Side-chain swaps in a nanobody against a bacterial glyoxalase

Target, a bacterial glyoxalase: MIAGLHHVQITIPTGTEEEAINFYCNCLQLSLEPRPDSLADRGGFWLNAGDRNIHVGVEDGINRHASKAHVAYRVFNLETCRKQLESQQVETLAGVSIPGVKRLECRDPFGNRVELVEDPRMG

Starting nanobody, numbered sequentially along the chain: QVQLQESGGGLVQAGGSLRLSCAASERLSDKYSVGWFRQAPGREREFLAQITLRGGIPYYAESVKDRTTISRDNAKNTVYLEMNNLNADDTGIYFCAASQRLYTDRPEKYDYWGQGTQVTVSS

All structures and binding changes were computed, not measured, and reflect how a prediction model rated each interface.

(1) The T52M/Y103L variant was predicted to bind far less tightly than the starting design. In CDR2, T52 had hydrogen-bonded to and rested against target E18, while Y103 in CDR3 had leaned on target L32. Methionine lacks the hydroxyl and leucine the broad ring, so either loss could have mattered, but the variant could not be placed reliably on the target. The starting sequence remained the working design.

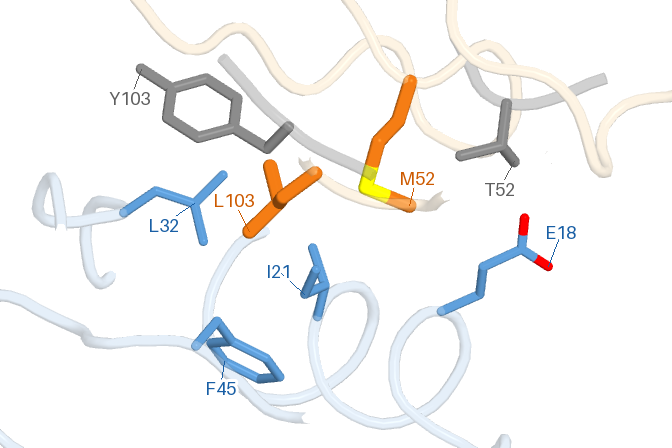
Y103L and T52M near target E18, I21, L32 and F45, with old side chains gray, new ones orange and target residues blue. Only one of the repeated predictions is pictured each time, with dashes for its possible hydrogen bonds; the discussion ignores those that don't recur across predictions.

(2) Under T52I/Y103D, predicted binding was much worse. Isoleucine kept the branched shape of T52 but could not donate its hydrogen bond to target E18, and aspartate put a charge where Y103 had met the hydrophobic target L32. Both were plausible costs, although no dependable complex emerged to separate them. The pair was dropped.

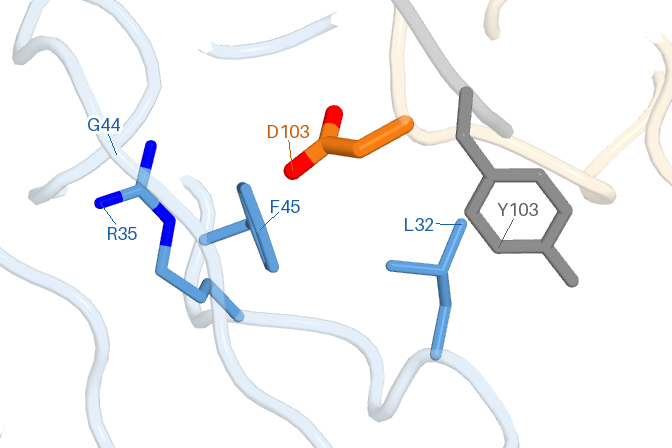
Y103D, overlaid on the earlier pose, with target L32, R35, G44 and F45.

(3) With Y59N/L102Q in place, the binder fell far short of the working design in the prediction. Y59 in CDR2 had lain against target C25 and L32 and hydrogen-bonded to the L32 backbone, and L102 in CDR3 had covered helical target residues E17, E18 and I21. The polar amides probably suited these surfaces poorly. The binding mode became uncertain, and neither swap was kept.

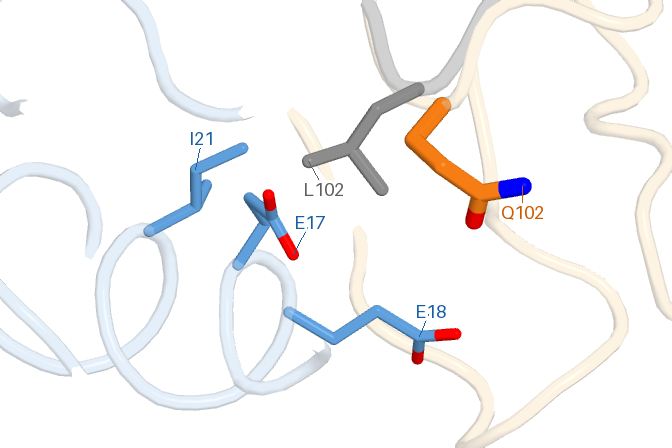
L102Q, overlaid on the earlier pose, with target E17, E18 and I21.

(4) For the modelled complex, Y103N/R106D was a strongly affinity-reducing change. It removed the ring that touched target L32 and reversed the charge of CDR3 residue R106, which had formed a salt bridge with target D37. Repulsion between the aspartates may have contributed, but the model found no convincing arrangement, and the variant was discarded.

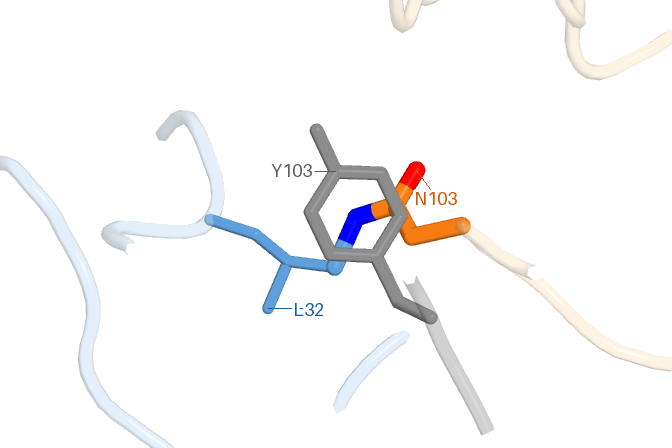
Y103N beside target L32.

(5) The T52I/L102R variant was expected to bind much more weakly than the working design. It again removed the hydroxyl bonded to target E18, and it replaced the leucine lying on target E17, E18 and I21 with a long, charged side chain. Arginine might have paired with the glutamates, but no trustworthy placement supported that idea. The working design was unchanged.

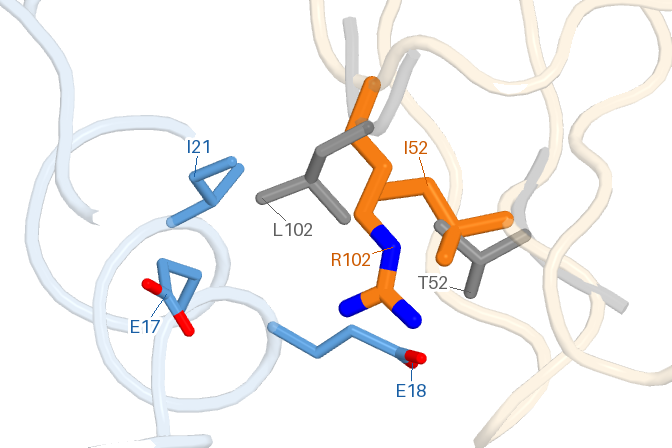
L102R and T52I, overlaid on the earlier pose, with target E17, E18 and I21.

(6) Under I57A/K109Y, computed binding was far worse. I57 in CDR2 had rested on target E18 and N22, a surface that alanine is probably too short to cover. Tyrosine at CDR3 position 109 gave up the lysine's salt bridge with target D37. The complex was too uncertain to show whether it made a substitute contact, and the pair was set aside.

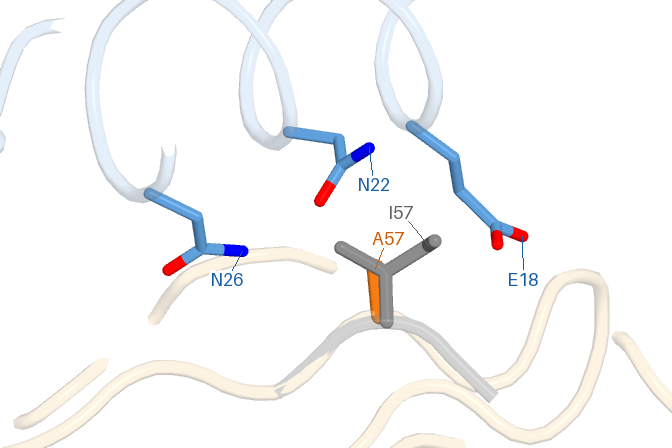
I57A, overlaid on the earlier pose, with target E18, N22 and N26.

(7) With R54N/K109N in place, the binder was predicted to underperform the working design by a wide margin. R54 in CDR2 had lain along target E18 and formed a salt bridge with it, and K109 had paired with target D37. Short, neutral asparagines presumably weakened the attraction to both acidic sites. No clear binding mode remained, and the swaps were not retained.

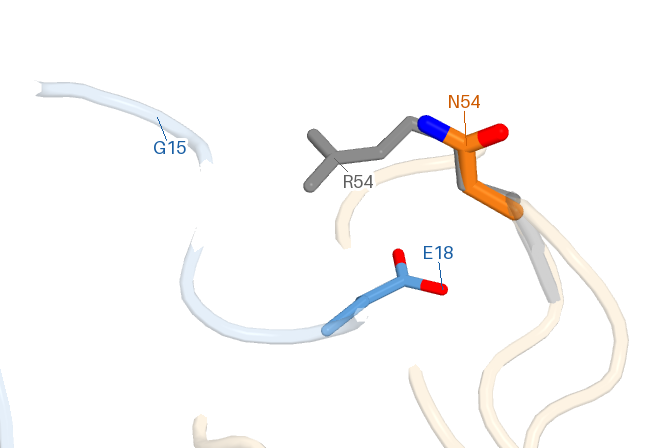
R54N, overlaid on the earlier pose, with target G15 and E18.

(8) In the modelled complex, D105P/K109Y was an affinity-enhancing change. Y109 hydrogen-bonded to target D37 in place of the lysine's salt bridge. Neither aspartate nor proline at 105 touched the target steadily, though proline may have stiffened CDR3 or helped by removing a negative charge near an acidic surface.

Elsewhere, binder Y59 reached target I21, binder E62 hydrogen-bonded to target S31, and Y103 shifted from target L32 to E18. R54 stopped resting against target E18 but kept its salt bridge, and L102 left target E17. Since K109Y also appeared in variant 6, either I57A had been the liability there or the tyrosine depended on P105. This variant became the working design.

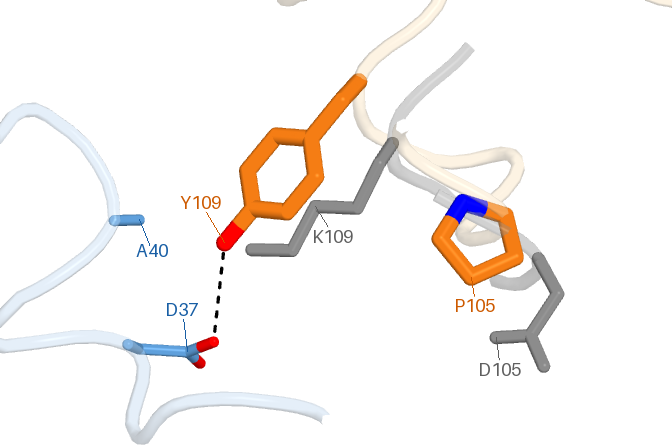
K109Y and D105P with target D37 and A40.

(9) The R54K/Y59L variant was predicted to bind far less tightly than the new working design. Lysine preserved the charge that paired with target E18, though not arginine's wide hydrogen-bonding group. Leucine was hydrophobic but lacked the ring and hydroxyl of Y59, which had contacted target I21, C25 and L32, including the L32 backbone. Charge and hydrophobicity alone were apparently not enough at one or both sites. The binder's position was unresolved, and the pair was dropped.

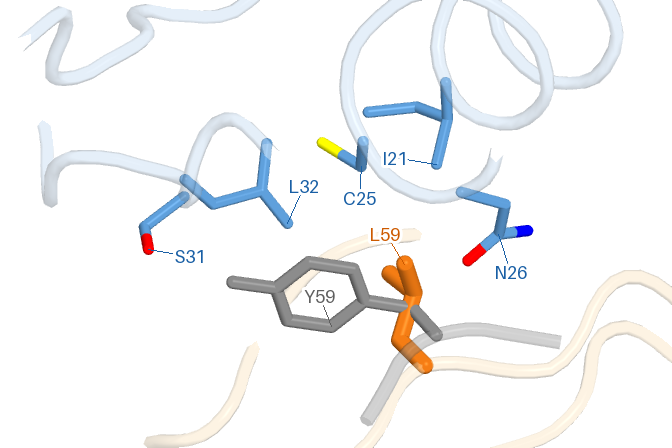
Y59L with target I21, C25, N26, S31 and L32.

(10) Under L102F/Y103V, predicted binding was better. L102 had by then no stable contact, whereas F102 settled against target I21 and F45. Y103 had been touching target E18 and I21, and the smaller valine made no lasting contact. The aromatic ring thus moved one position along CDR3, plausibly fitting the hydrophobic patch better from there. Binder T104 and P105 also gained contact with target P34 and L32, respectively, while the bond from binder E62 to target S31 disappeared. Both swaps were carried forward.

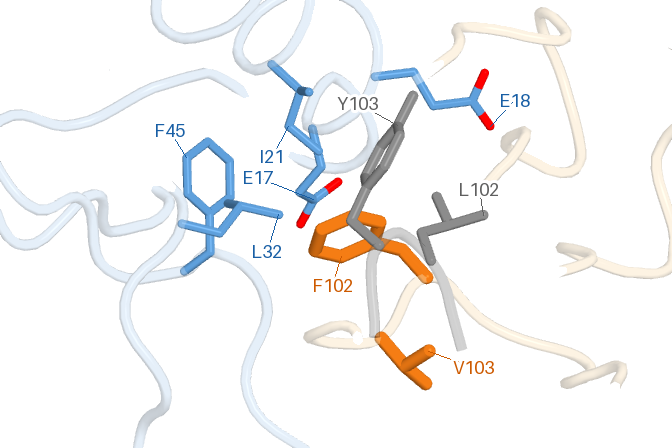
L102F and Y103V with target E17, E18, I21, L32 and F45.

(11) With R101L/F102L in place, the modelled binder performed far below the working design. Position 101 in CDR3 only grazed target A40, whether arginine or leucine. Leucine at 102 touched target E17 and gave up the ring's contacts with I21 and F45. That retreat from the hydrophobic patch was the most visible explanation, although losing the R101 charge could also have mattered. Neither swap was kept.

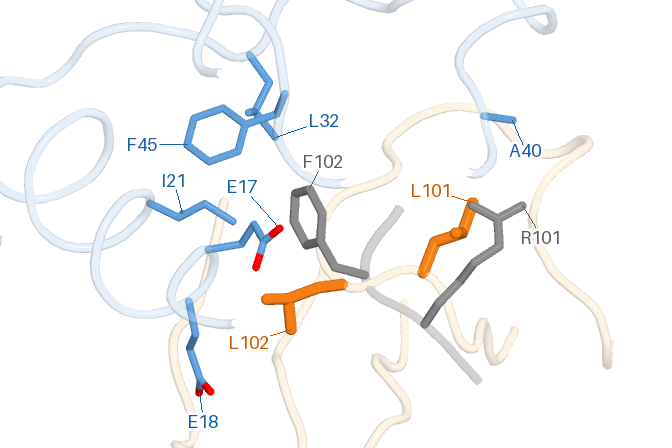
F102L and R101L with target E17, E18, I21, L32, A40 and F45.

(12) For the complex as computed, L53N/R54T was a sharply affinity-reducing change. CDR2 position 53 had only marginal contact with target E18 before and after. T54 preserved a backbone hydrogen bond to target E18 but lost the salt bridge that R54 was then making with target E19, and binder T104 parted from target P34. The result suggested that the arginine side chain mattered beyond its backbone bond, though L53N may have shared the cost. The working design stood.

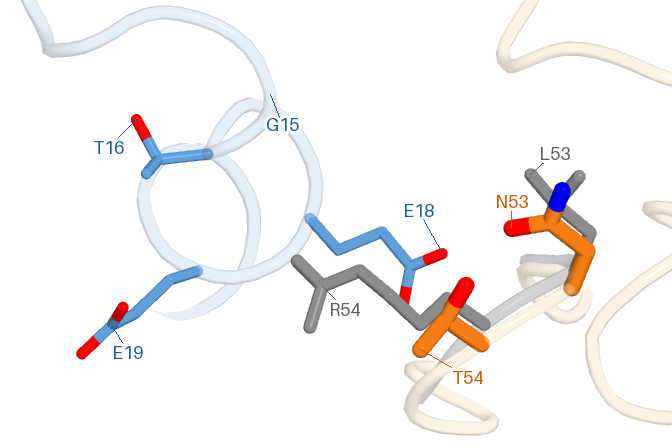
R54T and L53N with target G15, T16, E18 and E19.

(13) The R54W/Y109K variant was expected to bind much less tightly than the working design. Bulky, neutral tryptophan could not reproduce the salt bridge to target E19. Lysine restored the starting residue at 109, removing a tyrosine that had hydrogen-bonded to target D37 and the target R35 backbone. The model could not seat this variant with any certainty, and it was discarded.

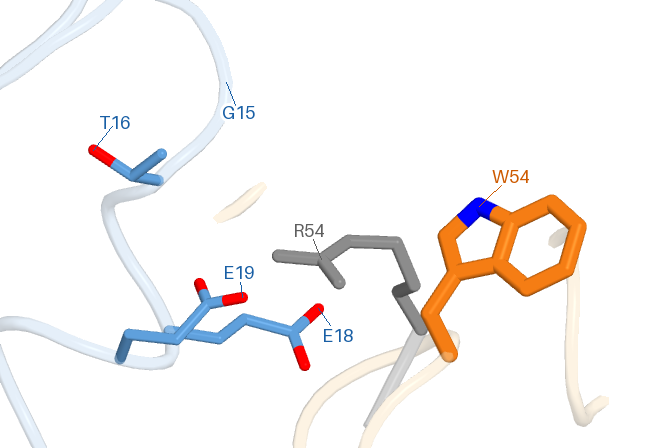
R54W, overlaid on the earlier pose, with target G15, T16, E18 and E19.

(14) Under P58T/F102M, predicted binding was worse. CDR2 position 58 kept its backbone hydrogen bond to target N26. Methionine at 102 contacted target E17 and I21 but, unlike phenylalanine, missed F45, and binder Y109 lost its bond to target D37. A flexible chain may have filled the patch less well than a ring, although removing the proline could also have loosened CDR2. The pair was not adopted.

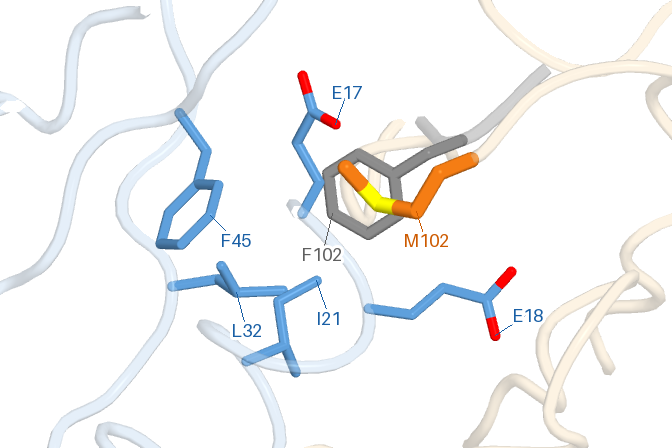
F102M with target E17, E18, I21, L32 and F45.

(15) With G55L/G56D in place, the binder was predicted to outperform the working design. In CDR2, L55 kept the glycine's backbone hydrogen bond to target E18 and added side-chain contact with target E18 and E19, probably along their nonpolar stems. Position 56 only brushed target E18 in either form. The leucine was therefore the likelier contributor, though it was not tested alone. Both swaps entered the working design.

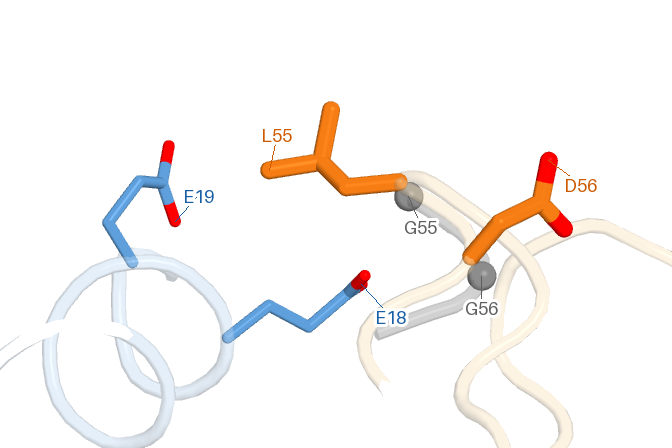
G55L and G56D with target E18 and E19.

(16) In the modelled complex, D30S/R106G was an affinity-enhancing change. D30 in CDR1 had only skimmed target E18, and R106, no longer paired with target D37, had been in faint contact with target P34. Neither replacement touched the target consistently. Binder V103 gained contact with target E17, while T104 lost target P34 and Y109 lost its bond to the target R35 backbone. These contacts did not readily explain the gain, though less repulsion from target E18 or a more flexible CDR3 was possible. Both swaps were retained.

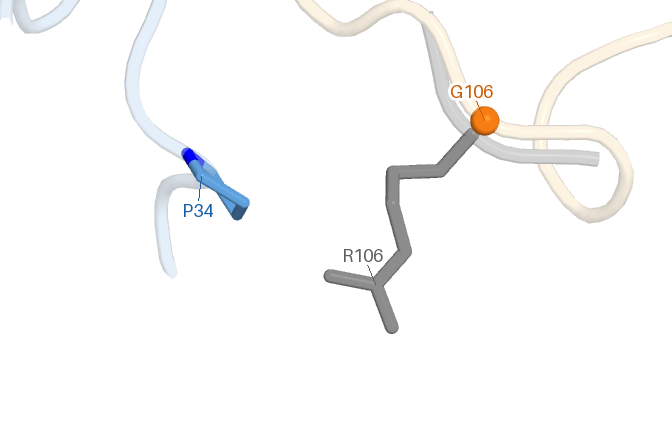
R106G beside target P34.

The best design overall was variant 16, which carried D30S/G55L/G56D/L102F/Y103V/D105P/R106G/K109Y. Its interface was modelled with confidence, and it was predicted to bind far better than the starting nanobody.

Final sequence: QVQLQESGGGLVQAGGSLRLSCAASERLSSKYSVGWFRQAPGREREFLAQITLRLDIPYYAESVKDRTTISRDNAKNTVYLEMNNLNADDTGIYFCAASQRFVTPGPEYYDYWGQGTQVTVSS

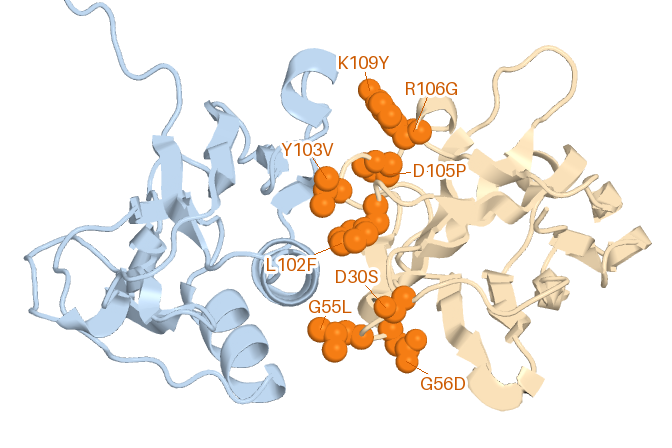
The whole final complex, with the target pale blue, the binder pale orange and side chains that differ from the start as orange spheres.

The predictions favored a binder that surrounded target E18 and its acidic helix with CDR2. This took a small hydrogen-bonding side chain at 52 (threonine) and arginine at 54, which finally formed salt bridges with target E18 and E19 and bonded to the target G15 backbone. Hydrophobic L55 and I57 covered target E18, E19 and N22, the backbone at 58 bonded to target N26, and tyrosine at 59 supplied both a ring for target C25 and L32 and a bond to the L32 backbone.

In CDR3, the favored arrangement was phenylalanine at 102, which ended against target E17, E18 and I21, beside a compact valine at 103 touching target E17 and F45. Proline at 105 lay on target L32, and tyrosine at 109 hydrogen-bonded to target D37. The starting salt bridges to D37 were dispensable in this setting.

The predictions argued against replacing T52, R54 or Y59, shortening I57, exchanging F102 for leucine or methionine, and putting polar or charged side chains at 102 or 103. Because every variant carried two swaps, these preferences were inferences from pairs, and no single position was tested in isolation.